The target is a bacterial PhnB-like domain-containing protein.

Target sequence: MSVVPCLWFESEAAEAAEFYVGLLPGSRLTGRMDGPPGQPPVSVDFELQGQRMLALNGRSAGQPGFTDALSLQIEADSQEEIDRLWDALIANGGAPGRCGWLRDRFGVSWQVVPARWAELLQQPDPQAAKRVMEAMMRMDRLVIAELEAAAAG

Starting binder sequence: GKLDVATAATEFFRHVSPIAAANPGDDDVDANIMSKIDQVFDRLAKSEDGLIDADEFMSILQQ

This is the structural model for those sequences.
């Protein structure tokens, strides 16, 4: 038994799956159901770092699209990975949000956060934790060095 | 229960970051979040045991 997130697109399922698997190391396409010749596939199966995923086409323009009520959180290992993921995800019609949140060009919501998240927030001095939180609230893309500087005062 | 600084900071961010993201450029939302930051972390700083009560924490978040 397993749980498989399904992303329901109008027609972008293959483009989205290819984009995500190319972006996230350890990810791959795993299958597809072809549509008629010259048309997008009906669905695409893929894995994001071992998490099985389904991209499904056929959402009509009149149906609700993606909302921030569901998001995918990436715990990135370095500032270089944060920057790479952020720039790639907001490109070509995506949009930056705040506090590490963003929407990609398909309307899917993501959060890009440091993998050392708990360590950045684990301050013995509550006033240092306060400064880190205040700094985060002023950021769109999270910047580890600025969060560390906030902790230090 | 009770929350230490690290747990309170983690849970605080988890609860407020989607609110901030959903309301870009809203000065009233931002001021409310900044007030909550003050209340939570000033309370932790004044506590004898370095902890904040979970009910008090959630009450602040829900203001």
């Amino acid at each position: 038994m397993s749980v498989v997130p399904c992303l329901w697109f109008e027609s972008e399922a293959a483009e989205a799956a290819e984009f995500y698997v190319g972006l996230l190391p350890g990810s791959r396409l795993t299958g597809r159901m072809d549509g008629p010749p010259g048309q997008p596939p009906v669905s695409v199966d893929f894995e994001l770092q071992g998490q099985r995923m389904l991209a499904l086409n056929g959402r009509s323009a009149g149906q609700p699209g993606f909302t921030d009520a569901l998001s995918l959180q990436i715990e990135a290992d370095s500032q270089e990975e944060i920057d790479r993921l952020w720039d790639a995800l907001i490109a070509n019609g995506g949009a930056p949000g705040r506090c590490g949140w963003l929407r990609d060009r398909f309307g899917v919501s993501w959060q890009v956060v440091p993998a050392r998240w708990a360590e950045l927030l684990q301050q013995p001095d509550p006033q240092a934790a306060k400064r880190v939180m205040e700094a985060m609230m002023r950021m769109d893309r999270l910047v580890i060095a600025e969060l560390e500087a906030a902790a230090a005062g | 229960g009770k929350l230490d600084v690290a747990t309170a900071a983690t849970e605080f961010f988890r609860h407020v970051s989607p609110i901030a993201a959903a309301n870009p450029g809203d000065d009233d939302v931002d001021a409310n979040i900044m007030s909550k930051i003050d209340q939570v972390f000033d309370r932790l700083a004044k506590s004898e045991d370095g902890l904040i009560d979970a009910d008090e924490f959630m009450s602040i978040l829900q203001q």

All structures and binding outcomes described here were predicted by computer rather than measured.

Carrying P24->S in its loop and I37->L in helix 2, the binder was predicted to engage the target more weakly than the starting design did. S24 rested against target R98, which proline had only grazed, and L37 met the same target residues as isoleucine: K130, M133 and E134. Binder F41 gained contact with target P126, while binder D42 lost a hydrogen bond to target Q127. These small shifts did not clearly explain the decline. The starting design remained the template, the best design so far and the basis of the next trial.

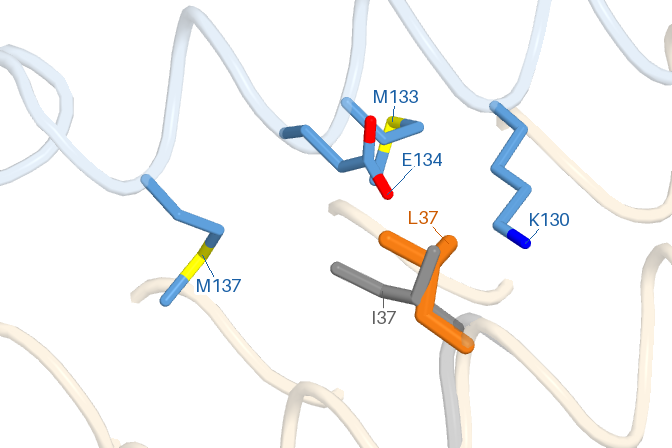
Binder substitution I37->L beside target K130, M133 and E134, with the old side chain gray, the new one orange and target residues blue. Throughout, dashed lines are the polar contacts of just the one model drawn; the description keeps to bonds found in a majority of the models.

In the variant with P24->K and the helix 2 substitution M34->E, the binder's modelled hold on the target was stronger. Where proline had hardly reached the target, K24 lay along its G97 and R98, hydrogen-bonded to the backbone of P96 and G97, and formed a salt bridge with D140. E34 traded methionine's packing against target E134 for a nearby like charge, so the long, positive lysine was the likelier source of the gain. Both substitutions entered the template.

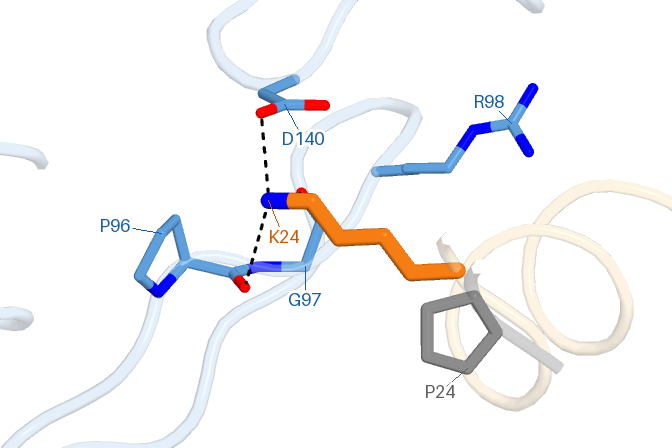
P24->K beside target P96, G97, R98 and D140.

Once A9->S in helix 1 and F41->I in helix 2 were introduced, binding was expected to decrease relative to the template. S9 still touched target L121. I41 kept target K130 and M133 but exchanged A129 for P126, and binder T10, F12 and F13 lost contact with target W117, M137 and M133, respectively. Removing the ring may have changed how both helices sat, and the pair was discarded.

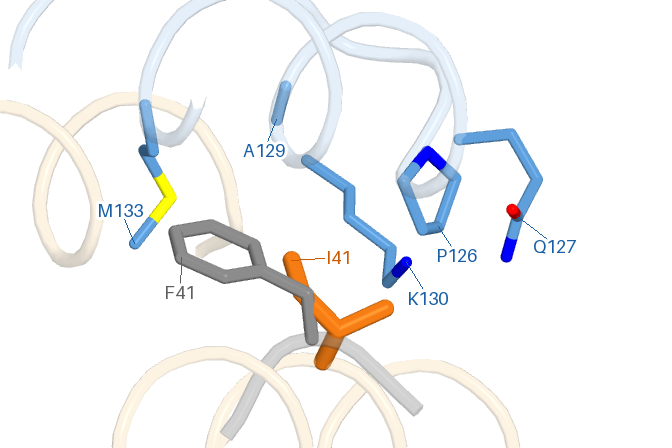
F41->I among target P126, A129, K130 and M133.

The net result of F13->D in helix 1 with K24->A was far poorer predicted binding. F13 had occupied a hydrophobic pocket lined by target C99, W117, L121, M133, M136 and M137. Aspartate hydrogen-bonded to W117 but lost C99 and M137, and burying its charge was probably costly. A24, meanwhile, gave up all of lysine's polar contacts. Neither was kept.

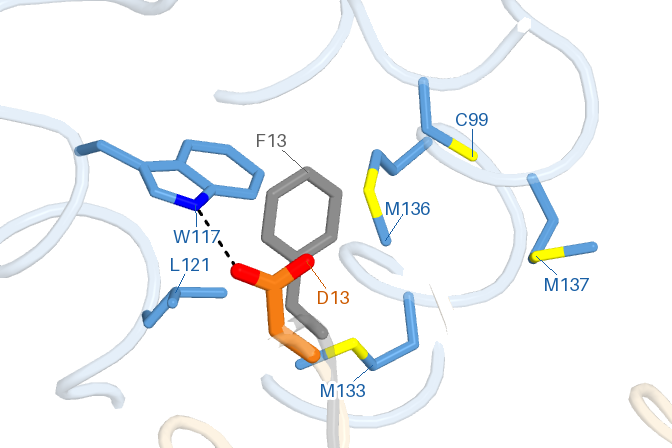
F13->D among target C99, W117, L121, M133, M136 and M137.

The variant combining S17->M in helix 1 with F41->T was computed to bind worse. M17 stayed against target C99 but could not reproduce serine's hydrogen bond to target W101. The small, polar T41 touched target P126 and K130 but lost A129 and M133, again suggesting that this surface suited a large ring. The template was unchanged.

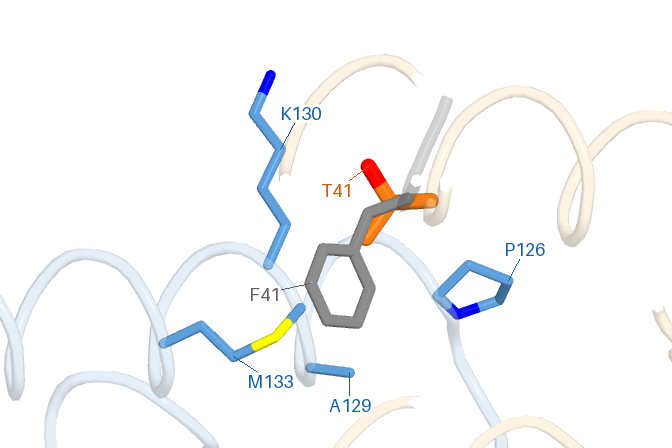
F41->T near target P126, A129, K130 and M133.

With F13->Y and K24->A, the binder formed an interaction predicted to roughly match that of the template. Y13 lost target L121, M133 and M137 but reached V113 and hydrogen-bonded to the backbone of C99. Because A24 had also accompanied D13, the comparison showed that the modelled pocket much preferred tyrosine to aspartate. Tyrosine may even have offset the loss of lysine's contacts, but it was not tested alone, and the template stood.

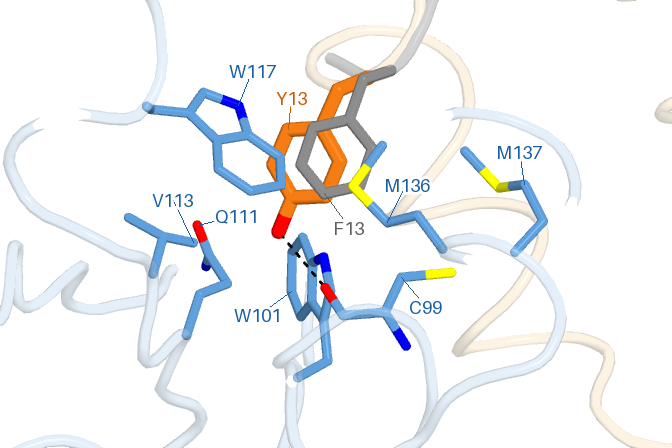
F13->Y among target C99, V113, W117 and M136.

In the F13->L and K24->I variant, the predicted hold on the target was weaker. Leucine retained target W117, M133 and M136 but no longer reached C99, L121 or M137. I24 lay against target G97 and R98, with no amino group to bond to the backbone or to D140. An underfilled pocket and the missing polar bonds could both have contributed, and the pair was set aside.

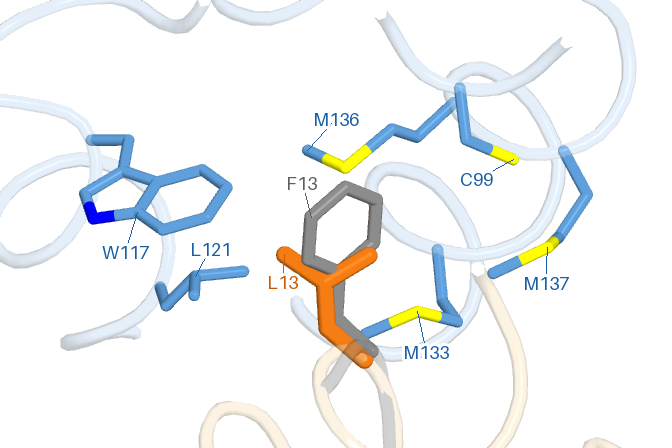
F13->L among target C99, W117, L121, M133, M136 and M137.

When K24->Y was paired with D38->W in helix 2, binding was expected to fall far below that of the template. Y24 preserved lysine's packing but none of its polar bonds. W38 only brushed target K130, which lost its salt bridges to both binder D38 and D42. Removing the like-charge pairing of D38 with target E134 apparently did not compensate, and the template kept its charged residues.

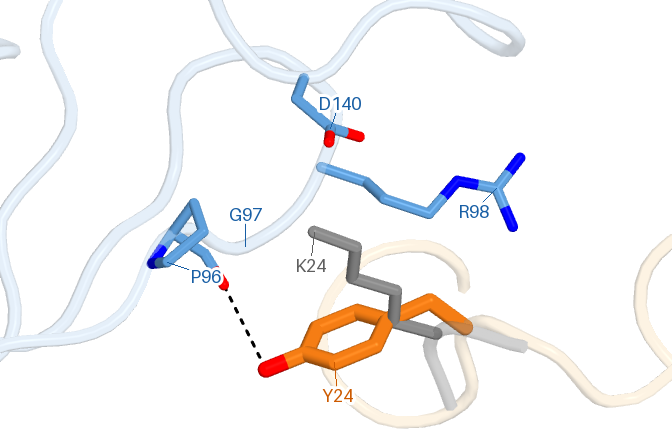
K24->Y beside target P96, G97, R98 and D140.

On balance, A22->H in helix 1 with K24->Q gave poorer predicted binding. Alanine had scarcely met target D68, whereas histidine hydrogen-bonded to it and leaned on target W101. The backbone of binder A20 also gained a hydrogen bond to target R98. However, neutral Q24 lost lysine's bonds to target P96, G97 and D140, which may have outweighed these additions. Neither substitution was adopted.

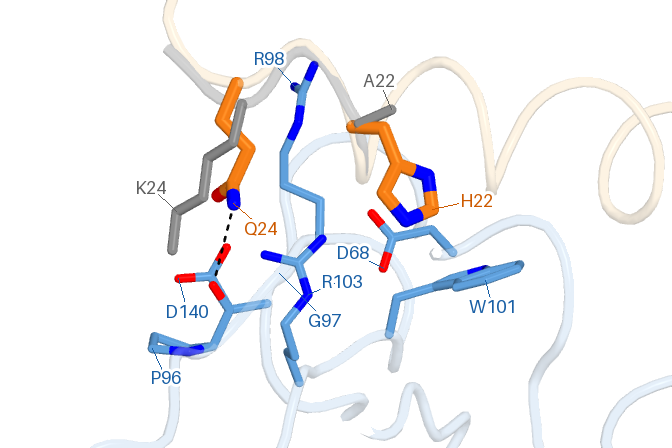
K24->Q and A22->H near target D68, G97, R98, W101 and D140.

The next variant, F12->M in helix 1 with D38->W, was modelled as binding far worse. M12 held target M133 but lost M137, and binder I37 parted from target K130 and E134. Both salt bridges to K130 disappeared again. Two large declines sharing W38 cast suspicion on that substitution, although neither trial isolated it. This pair was also rejected.

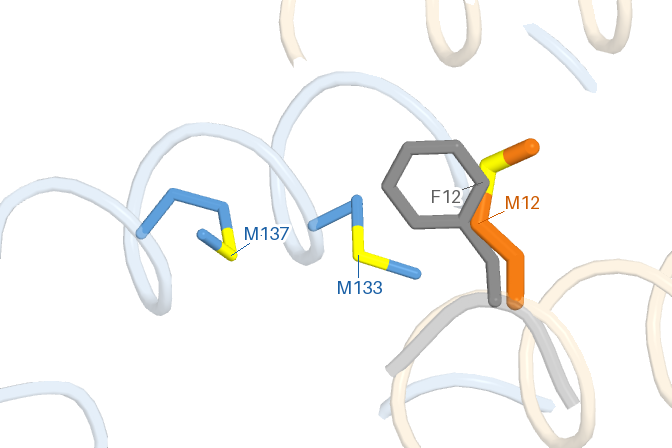
F12->M beside target M133 and M137.

Bearing A6->L and S17->Y in helix 1, the binder formed a far weaker predicted interaction than the template. L6 extended from target Q122 to Q123, and Y17 hydrogen-bonded to target W101, Q111 and the C99 backbone. Yet binder A9, T10 and F12 lost their contacts with target L121, W117 and M137, respectively. The larger side chains may have propped the middle of the helix away from the target, and both were dropped.

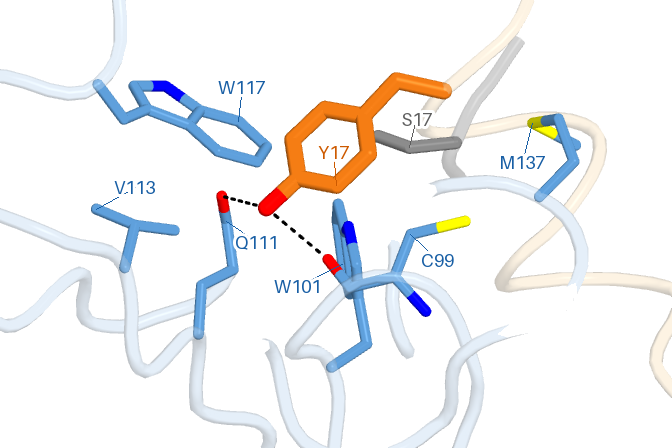
S17->Y among target C99, W101, Q111 and W117.

In the variant with T10->V and H15->L, both in helix 1, the computed hold on the target was stronger. Threonine had rested on target W117 alone, while valine also reached A118 and Q122, although binder F13 lost target M137. Valine has a methyl group in place of threonine's hydroxyl, which plausibly suited this largely nonpolar patch without adding much bulk. Position 15 made no lasting target contact before or after, but an indirect contribution, such as stabilizing the helix, remained possible. Both substitutions joined the template.

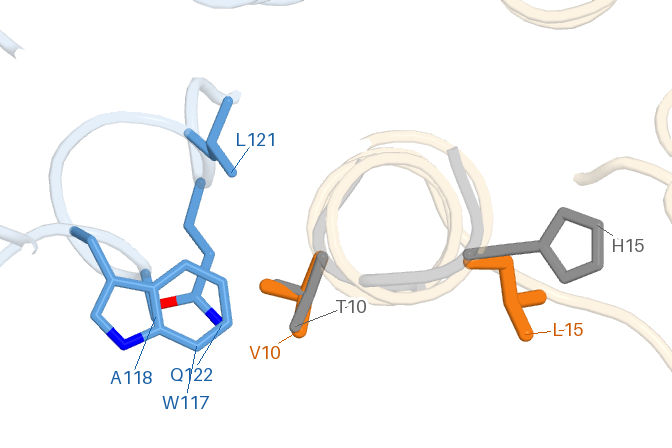
T10->V and H15->L, shown with target W117, A118, L121 and Q122.

Once R14->F in helix 1 and I37->V were added, binding was expected to decrease from that of the new template. F14 lay against target W117, as arginine had. The shorter V37 kept target M133 but lost K130 and E134, and binder V10 lost target A118. Thinner packing was a plausible cause, and the template was retained.

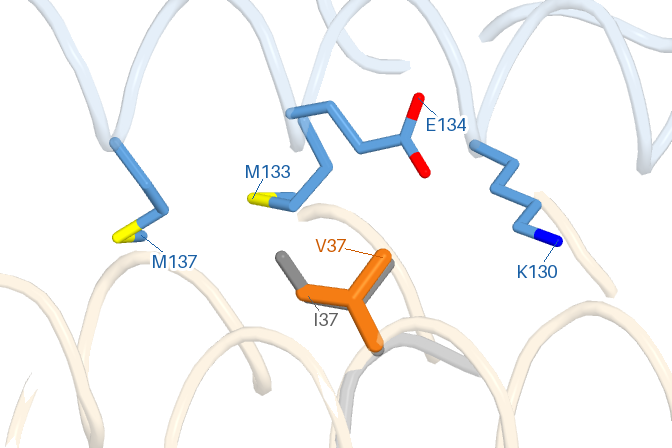
I37->V near target K130, M133, E134 and M137.

The overall effect of K24->S with L44->V in helix 2 was poorer modelled binding. V44 preserved leucine's contact with target P126. Serine touched only target R98 and made none of lysine's bonds to P96, G97 or D140, so the loop substitution was the more likely cause. Neither was carried forward.

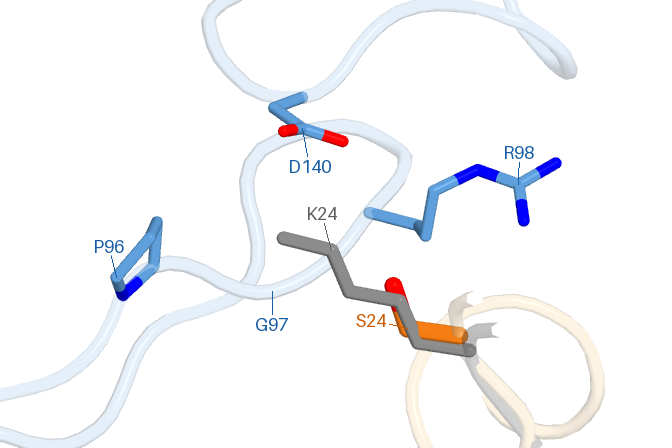
K24->S beside target P96, G97, R98 and D140.

The variant with P18->L in helix 1 and A45->F in helix 2 was predicted to bind far worse. Both side chains found extra partners, L18 adding target D68 and F45 adding target Q127 and K130. However, binder D42 lost its salt bridge to K130, and binder L44 left target P126. The new ring may have crowded out its neighbours' interactions, and the pair was discarded.

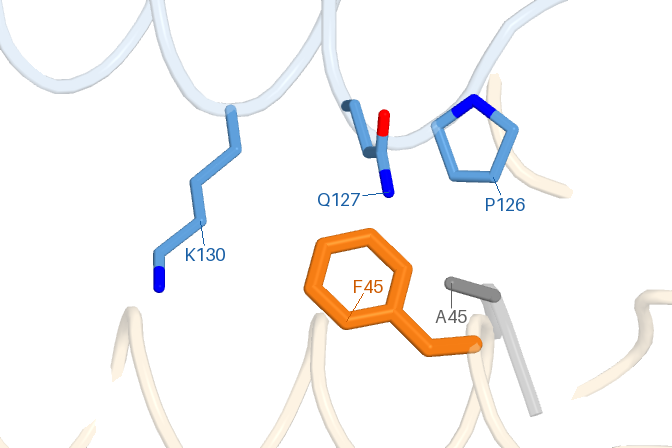
A45->F beside target P126, Q127 and K130.

Carrying P18->V and A21->W in helix 1, the binder had a far weaker computed interaction with the target. V18 remained on target W101. Alanine at position 21 had touched only that residue, while tryptophan also reached target G97 and R103 and hydrogen-bonded to D68. The contacts did not explain the decline, though a bulky ring among charged groups may have carried a cost. The template stayed as it was.

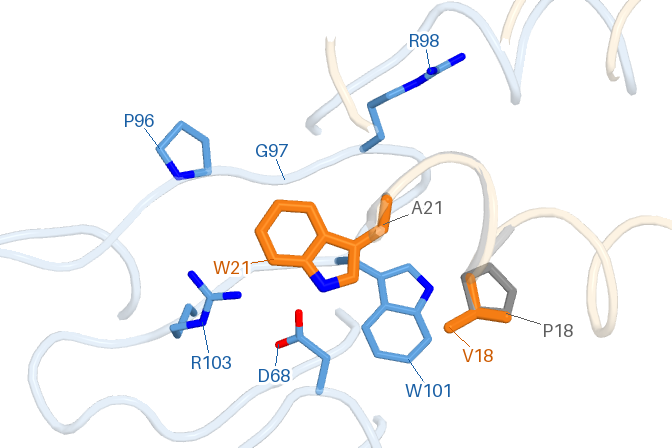
A21->W and P18->V near target D68, G97, W101 and R103.

In the A6->I and I37->M variant, the predicted hold was far weaker. Each new side chain kept its predecessor's partners, but binder V10 shifted from target Q122 to L121, binder A9 lost L121, and binder F12 lost target M137. The altered shapes may have reseated helix 1, although these changes hardly accounted for so large a drop. Neither was retained.

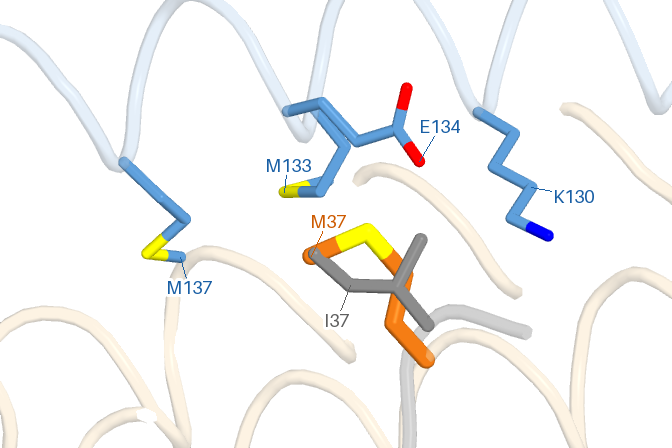
I37->M beside target K130, M133, E134 and M137.

With A21->K and the helix 2 substitution D42->W in place, binding was expected to fall sharply relative to the template. K21 gained a salt bridge to target D68, but nearby binder K24 lost its hydrogen bond to target P96 and its packing on G97. W42 forfeited aspartate's salt bridge to target K130 and found no stable partner. The new ion pair apparently could not repay these losses, and the variant was rejected.

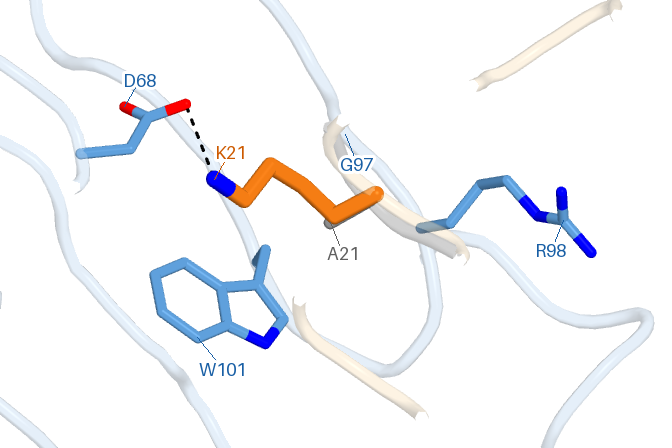
A21->K near target D68, G97, R98 and W101.

Taken together, S17->T and K24->G gave poorer predicted binding. T17 kept target C99 and added M137, while binder F13 lost C99. Glycine, lacking a side chain, only skimmed target R98 and made none of lysine's polar bonds, probably loosening the loop's attachment. The template was kept.

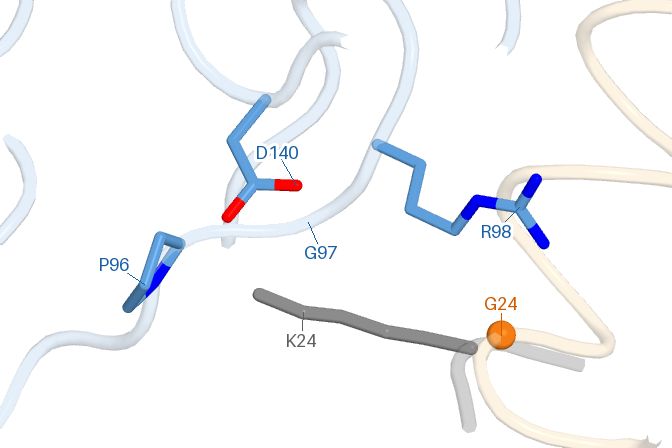
K24->G beside target P96, G97, R98 and D140.

The best design overall therefore carried T10->V, H15->L, P24->K and M34->E, and was predicted, with a confidently modelled interface, to bind far better than the starting design.

Final binder sequence: GKLDVATAAVEFFRLVSPIAAANKGDDDVDANIESKIDQVFDRLAKSEDGLIDADEFMSILQQ

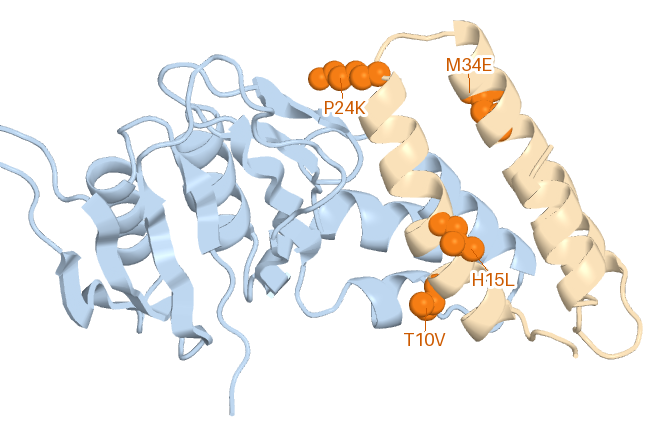
The final complex, with the target pale blue, the binder pale orange and the side chains that differ from the start as orange spheres.

For this target, the predictions favored a hydrophobic core bordered by complementary charges. In the core, they favored an aromatic ring at binder position 13 against target C99, W117 and M136, supported by binder F12, I37 and F41 around target M133 and a compact nonpolar residue at position 10 beside target W117. At the border, they favored binder K24 reaching target D140 and the P96 and G97 backbone, and binder D38 and D42 pairing with target K130. Binder D30 paired with target R98 but was never varied.

The predictions disfavored aspartate in the pocket, smaller side chains at binder position 41, tryptophan in place of the helix 2 aspartates, and added bulk at positions 6, 17, 21 and 45. Since substitutions came in pairs, most of these preferences remain inferences, but extra contacts from larger side chains repeatedly failed to improve predicted binding when existing ones were lost.